The target is ribonuclease VapC from Thermococcaceae.

Target sequence: MRSFMVDSSVIIEHLKGNPSAKAILELLAEYDETACINDVVASEIIFIYLKRATGKSYLTLKKEKEFVRNVEKSPVYSLLEEFKFLDVNEFVFREARRIIDEHGLLPNDAFILATAKFYRCRALVTLDSDFQEVCENEGIRVISSPEELEEELKKL

Starting binder: MDFDDEREILRLAEEEDDDDSEEKLERVRRLLAERNEARIREYEEEAEEALRKVPPSDRRKRRRIPRLYRILMILRAIEYKILLQDVEERVRRR

The predicted pose of the binder on its target:
């Protein structure tokens, strides 16, 4: 009830220079123990960091493993350690499967939404518009601006 | 001090071919390093000042303020790594 599920799009958009994403991250940083991620979000963030920090394509990183081994990764690991981890378990998988079948969300997004639902997060924090209609139909609050997030944080 | 200011440094990295590529790259890297060190010092100073204003009995703020600035410095470290790679790419695109 007091936790917010954070989608990888928030960090991805921050890395693109989106000031709304930065403001969202700053608000989440002010309130300890409120921001959560799962394995899927963590994996996506690490992958985008690897591409941006090395300047290499997916195929190059896959082929030339030394680029992955040698790039400094402590900044992205330290960021991820600031979130609470919510485990993807078999119940989350079953919920994700239902969401894919009923709404057509692609698997990573479905697992993210299913995690937020299973752990009864207060809202999903995302800048990906793909979540809007599905979350409305599933009864999950979407926060997509720093103004909306600030309003919710004040209720805590 | 925000991300937009460092984009301006990145645009400056693209402007000019009078220097050889390595001299230009090193000069822009040094500017970025100096901005990063200054930004980190600013965060450290802001955190210390913010904590001085908090009564010892306010355990919540005394916990949250250091956490906020730790996360800001972590985000800055990520931004700095990405900016360095972006600079290298822009200088060498020619």
């Amino acid at each position: 009830m007091r936790s917010f599920m954070v989608d990888s799009s928030v960090i991805i958009e921050h890395l693109k220079g989106n000031p709304s994403a930065k403001a969202i991250l700053e608000l989440l940083a002010e309130y300890d123990e409120t921001a959560c991620i799962n394995d899927v979000v963590a994996s996506e963030i690490i992958f985008i960091y690897l591409k941006r920090a090395t300047g290499k394509s997916y195929l190059t990183l896959k082929k030339e493993k030394e680029f992955v081994r040698n790039v400094e990764k402590s900044p992205v690991y330290s960021l991820l350690e600031e979130f609470k981890f919510l485990d993807v378990n078999e119940f989350v998988f079953r919920e994700a499967r239902r969401i894919i079948d009923e709404h057509g969300l692609l698997p990573n997004d479905a697992f993210i939404l299913a995690t937020a639902k299973f752990y009864r997060c207060r809202a999903l924090v995302t800048l990906d518009s793909d979540f809007q209609e599905v979350c409305e139909n599933e009864g999950i609050r979407v926060i997509s601006s720093p103004e909306e997030l600030e309003e919710e944080l004040k209720k805590l | 001090m925000d991300f937009d200011d460092e984009r301006e440094i990145l645009r400056l990295a693209e402007e000019e071919d009078d220097d050889d590529s390595e001299e230009k790259l090193e000069r822009v890297r040094r500017l970025l390093a100096e901005r990063n060190e200054a930004r980190i010092r600013e965060y450290e100073e802001e955190a210390e000042e913010a904590l001085r204003k908090v009564p010892p009995s306010d355990r919540r703020k005394r916990r949250r303020i250091p956490r906020l600035y730790r996360i800001l410095m972590i985000l800055r470290a990520i931004e700095y790594k990405i900016l360095l790679q972006d600079v290298e790419e822009r200088v060498r695109r020619r």

All structures and outcomes described here are model predictions, not experimental results.

## Position 78

Might a variant with I to V at position 78, in the binder's third helix, be expected to bind more poorly than the starting design, our first reference? Yes, poorer binding is expected. I78 rests against the target's Y49, P75 and L79, and the shorter valine no longer reaches L79. Farther away, the binder's R67 loses its bonds to target E82, so the cause may not be purely local.

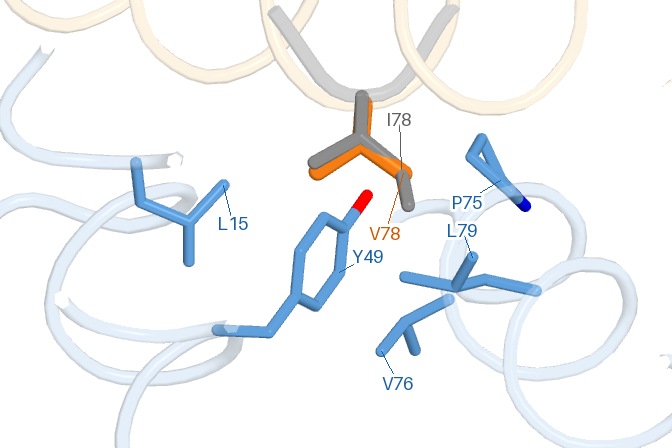
I to V at position 78 near target Y49, P75 and L79, with the old side chain gray, the new one orange and target residues blue. Throughout, dashed lines are the polar contacts of just the one model drawn; the discussion ignores those that don't recur across predictions.

## Positions 68 and 71

Assume L to N at position 68 and I to W at position 71, both in helix 3. Is binding predicted to drop? Yes, it is. N68 keeps target A29 but lets go of E30, while W71 adds target L28 and F83 to A29 and E82. The binder's R63 also loses its salt bridge to target D32, as R67 gains one. Lost nonpolar surface at 68 or excess bulk at 71 could be responsible.

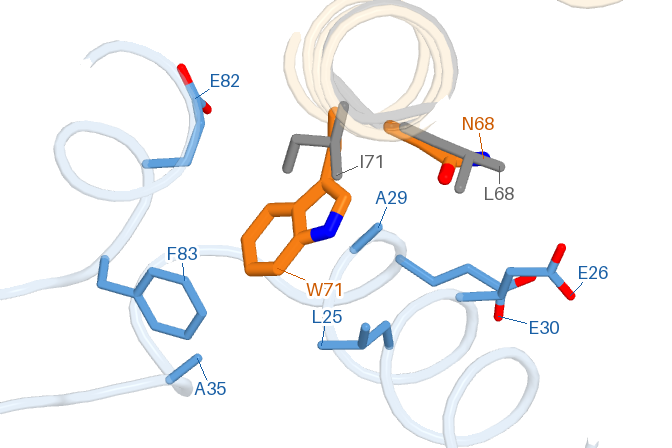
L to N at 68 and I to W at 71, near target A29, E30, E82 and F83.

## Positions 7 and 70

Does R to Y at position 7 in helix 1, together with R to N at position 70 in helix 3, help or hurt? It is predicted to hurt. Neither residue at 7 stays in contact with the target. R70 forms a salt bridge with target E82, which the short, neutral asparagine only grazes. That loss is the likelier cause, though the edits are not tested separately.

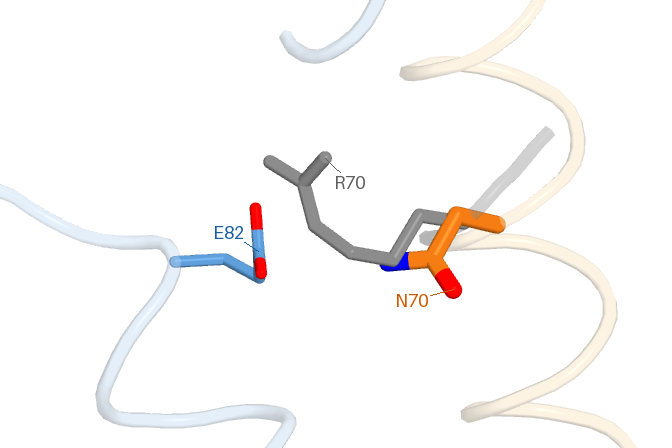
R to N at position 70, beside target E82.

## Position 2

Might D to G at position 2, in the binder's N-terminal loop, be expected to weaken binding? No; binding should be similar. D2 only brushes target K22 and glycine makes no lasting contact, so there seems little to lose. The reference stays.

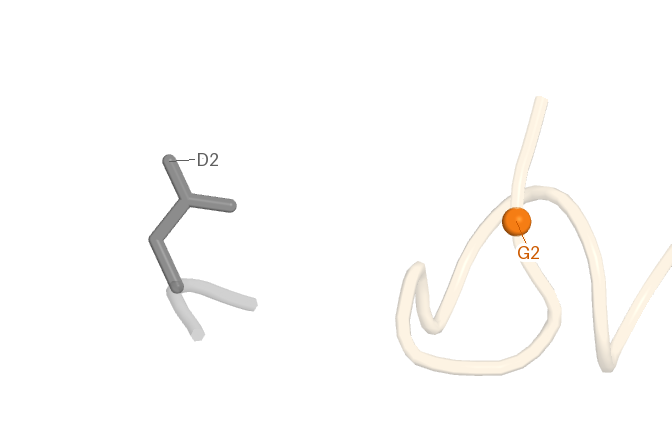
D to G at position 2, with the old binder overlaid on the new pose and no target residue near enough to draw.

## Position 67

Assume R to Y at position 67, in helix 3. Is binding predicted to drop? Yes, sharply. R67 hydrogen-bonds to the backbone of target A29 and E82, lies against D32 and forms a salt bridge with E82. Tyrosine hydrogen-bonds to target S78 instead, and the binder adopts a different pose. A long, positive side chain probably anchors the helix at this acidic patch.

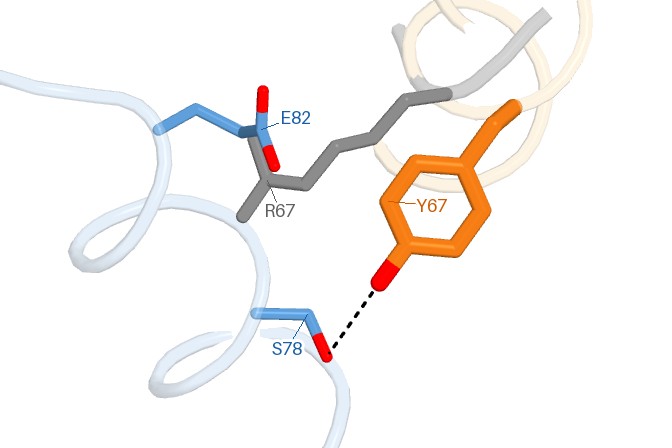
R to Y at position 67 near target S78 and E82, with the old binder overlaid on the new pose.

## Position 75

Does L to S at position 75, in helix 3, help or hurt? The prediction is that it hurts badly. Leucine nestles against target L25 and L79. Serine reaches neither and hydrogen-bonds to target H14, while the binder's E79 loses its own bond to that histidine. A small polar group apparently cannot replace the hydrophobic contact.

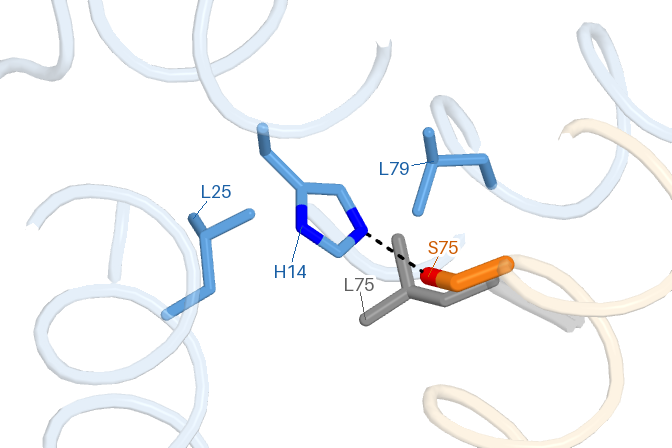
L to S at position 75, among target H14, L25 and L79.

## Position 79

Might E to L at position 79, in helix 3, be expected to give poorer binding? No; it should be about the same. The hydrogen bond to target H14 disappears, and the leucine only skims target L15. New contacts may compensate: the binder's L75 meets H14, and its D2 and F3 meet target K22 and K16. The edit is not kept.

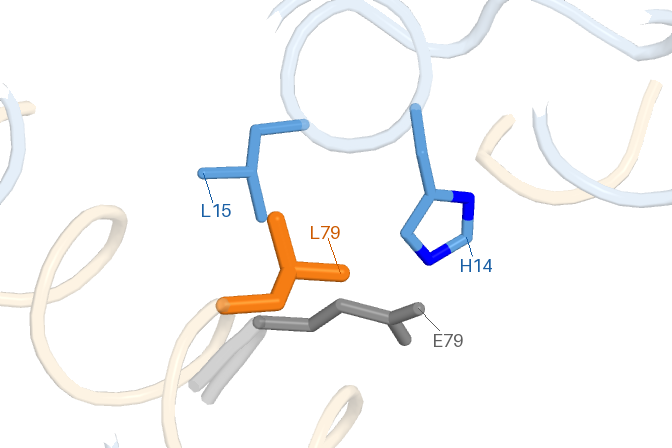
E to L at position 79, beside target H14 and L15.

## Position 72

Assume L to K at position 72, in helix 3. Is binding predicted to drop? No, it is predicted to rise. Leucine lies against target E26 but cannot answer its charge. Lysine keeps that contact and adds a salt bridge, which plausibly explains the gain. The binder's L68 also reaches E26, and its L75 reaches target H14. This variant becomes the reference.

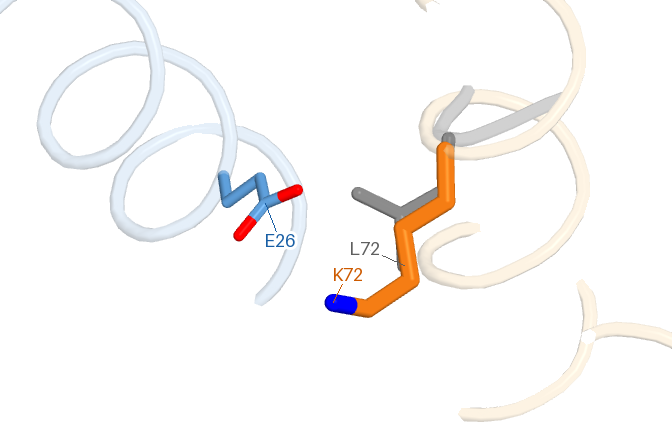
L to K at position 72, beside target E26.

## Position 3

Does F to I at position 3, in the N-terminal loop, help or hurt? Neither, by prediction. F3 leans on target G17, whereas isoleucine finds no stable partner. Elsewhere, binder R64 gains a salt bridge to target E33, and binder D86 loses one to target R52. The ring seems dispensable here, and the reference stays.

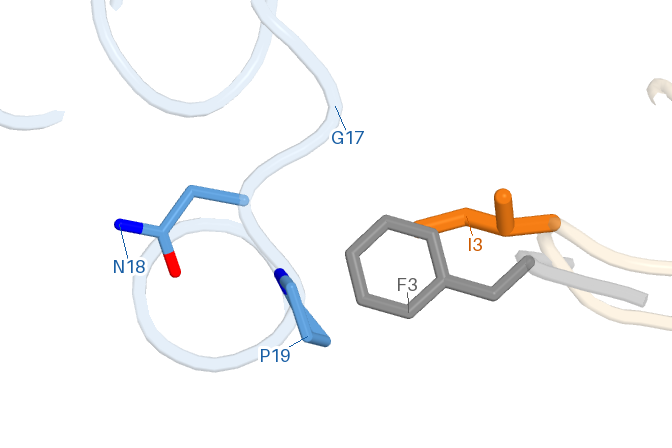
F to I at position 3, near target G17, N18 and P19.

## Positions 3 and 82

Might F to Y at position 3, with I to W at position 82 in helix 3, be expected to bind more poorly? Yes, weaker binding is expected. Y3 loses target G17. W82 retains target L15 and R52, adds Y49 and A53, and hydrogen-bonds to the L15 backbone. However, the binder's A77 leaves target P75, and its I78 trades Y49 and V76 for H14 and L15. The large ring may displace the helix, although the edit at 3 could also contribute.

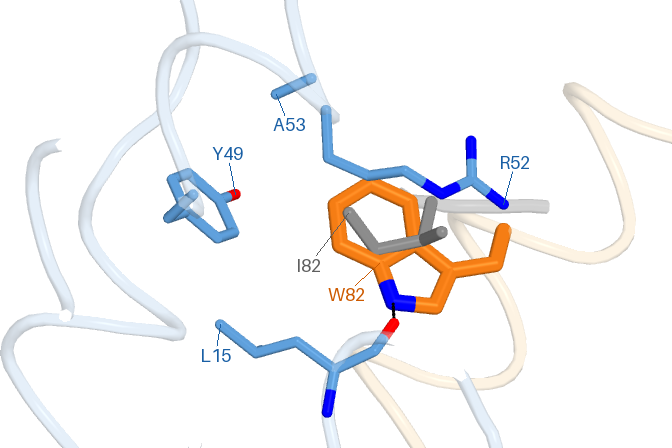
I to W at position 82, among target L15, Y49, R52 and A53.

## Positions 71 and 75

Assume I to M at position 71 and L to I at position 75. Is binding predicted to drop? No, it is predicted to stay level. M71 adds target L79 to A29 and E82, while I75 keeps target H14 and L25 but exchanges L79 for K22. The contact with L79 passes between binder residues, so a gain and a loss may cancel. The reference is unchanged.

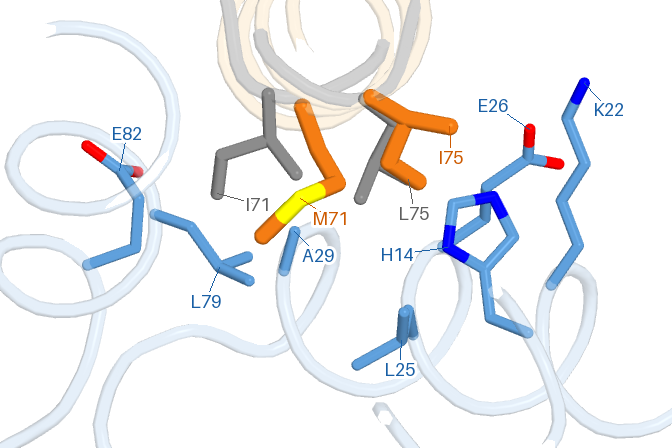
I to M at 71 and L to I at 75, near target H14, K22, L25, A29, L79 and E82.

## Position 1

Does M to I at position 1, the binder's N-terminus, help or hurt? It is predicted to do neither. Methionine makes only glancing contact with target K22, and isoleucine has no consistent partner. This position probably contributes little, and the edit is dropped.

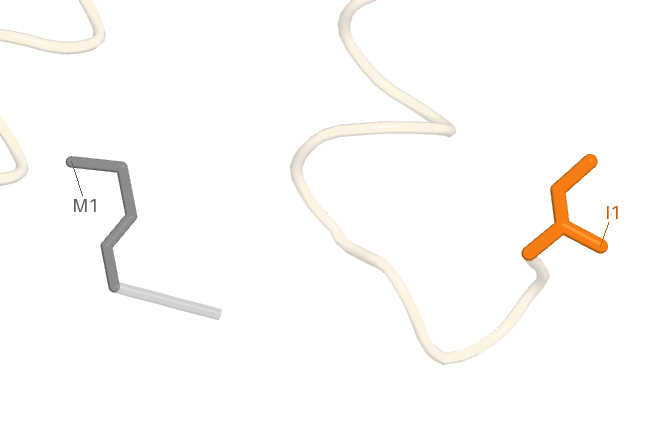
M to I at position 1, with the old binder overlaid on the new pose and no target residue near enough to draw.

## Positions 43 and 75

Might Y to F at position 43 in helix 2, with L to M at position 75, be expected to weaken binding? No; binding should be similar. Residue 43 loses only a faint contact with target K22. M75 holds target H14 and L25 and swaps L79 for K22, suggesting that another sizeable hydrophobic residue can serve here. The reference stays.

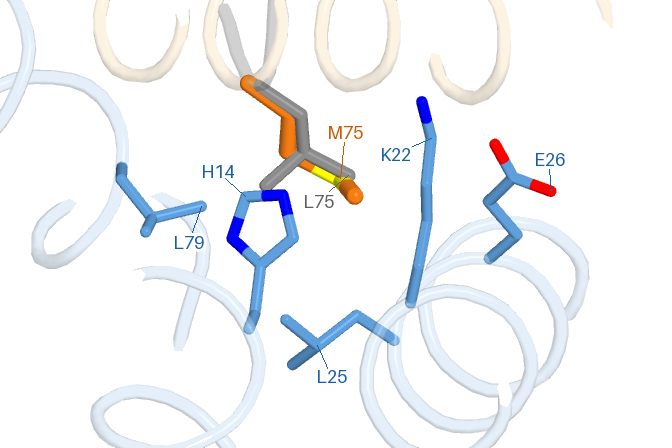
L to M at position 75, near target H14, K22, L25 and L79.

## Position 78 again

Assume I to V at position 78, now in the reference carrying K72. Is binding predicted to drop? No, it is predicted to hold steady. Valine loses target V76 but this time keeps L79, along with Y49 and P75. The binder's R67 also gains a salt bridge to target D32, though it loses its bond to the A29 backbone. The cost of valine evidently depends on its surroundings. Isoleucine is retained.

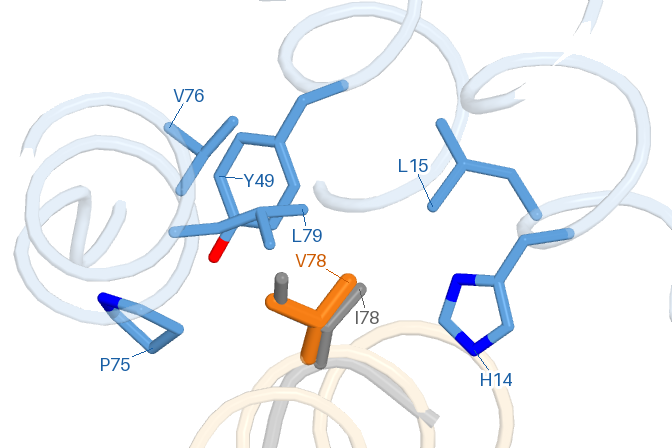
I to V at position 78, near target Y49, P75, V76 and L79.

## Position 82

Does I to Y at position 82 help or hurt? It is predicted to hurt severely. Tyrosine touches the same target residues, L15 and R52, so its own contacts do not explain the fall. As in the tryptophan variant, binder A77 leaves target P75 and binder I78 leaves Y49 and V76. This suggests that an aromatic ring at 82 unseats the neighboring turn of helix.

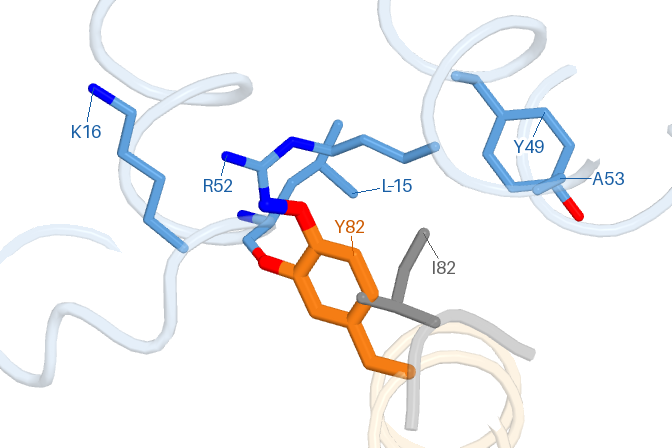
I to Y at position 82, near target L15, Y49 and R52.

## Position 71

Might I to M at position 71, by itself, be expected to give poorer binding? No; it should bind better. Methionine keeps target A29 and E82 and extends to E26 and L79, while the binder's R70 and I74 settle against E82. Its flexible, unbranched chain seems to fit well enough to outweigh I78 losing target Y49 and V76. By inference, isoleucine at 75 masked this benefit earlier. This variant becomes the reference.

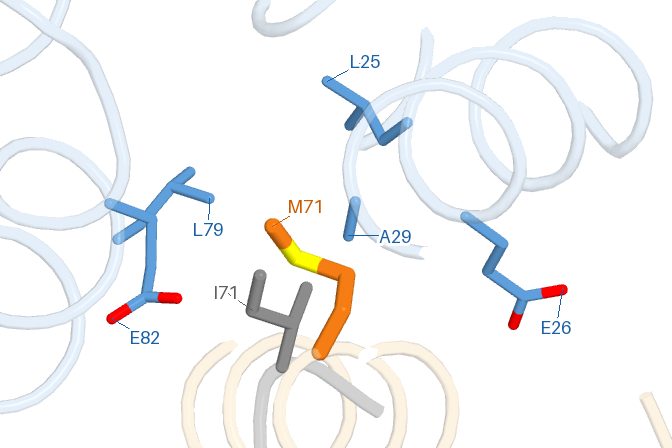
I to M at position 71, among target E26, A29, L79 and E82.

## Positions 2 and 83

Assume D to G at position 2 and L to S at position 83, in helix 3. Is binding predicted to drop? No, it is predicted to improve. G2 lightly touches target K16 and G17, and neither residue at 83 holds a target contact. The binder's F3 now lies against target H14, L15 and G17, perhaps because glycine frees the loop. Yet glycine alone made no clear difference in an earlier reference, and serine is never tested alone, so neither can be credited. Both edits are kept.

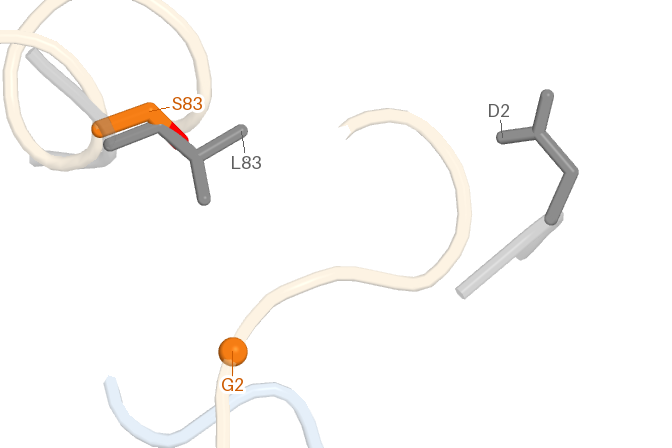
D to G at 2 and L to S at 83, with the old binder overlaid on the new pose and no target residue near enough to draw.

## What the target favors

The best design carries G2, M71, K72 and S83. It has a confidently modelled interface and is predicted to bind far better than the start.

Final binder: MGFDDEREILRLAEEEDDDDSEEKLERVRRLLAERNEARIREYEEEAEEALRKVPPSDRRKRRRIPRLYRMKMILRAIEYKISLQDVEERVRRR

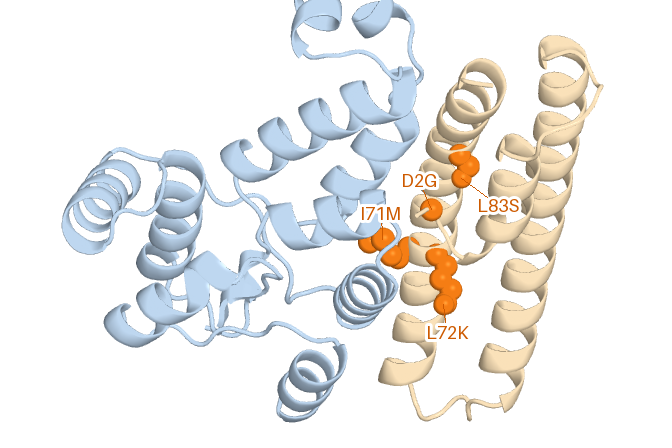
The final complex, with the target pale blue, the binder pale orange and side chains that differ from the start as orange spheres.

The predictions favor a binder whose third helix carries the interface, with positive side chains facing the target's acidic residues: R63 and R67 at D32, R70 at E82, and K72 at E26. At the far end, binder D86 pairs with target R52.

Along the helix, they favor nonaromatic hydrophobic residues. Methionine at 71 spans target A29 and L79, leucine at 75 covers target L25, isoleucine at 78 meets target P75 and L79, and isoleucine at 82 fits against target L15 and R52. The N-terminal loop adds contact through F3, but it tolerates several substitutions, as position 79 tolerates leucine.

The predictions most strongly disfavor tyrosine at 67 or 82 and serine at 75. Valine at 78 brings no gain and can cost. Asparagine at 68 or 70 and tryptophan at 71 or 82 also look unpromising, though that evidence comes only from paired edits.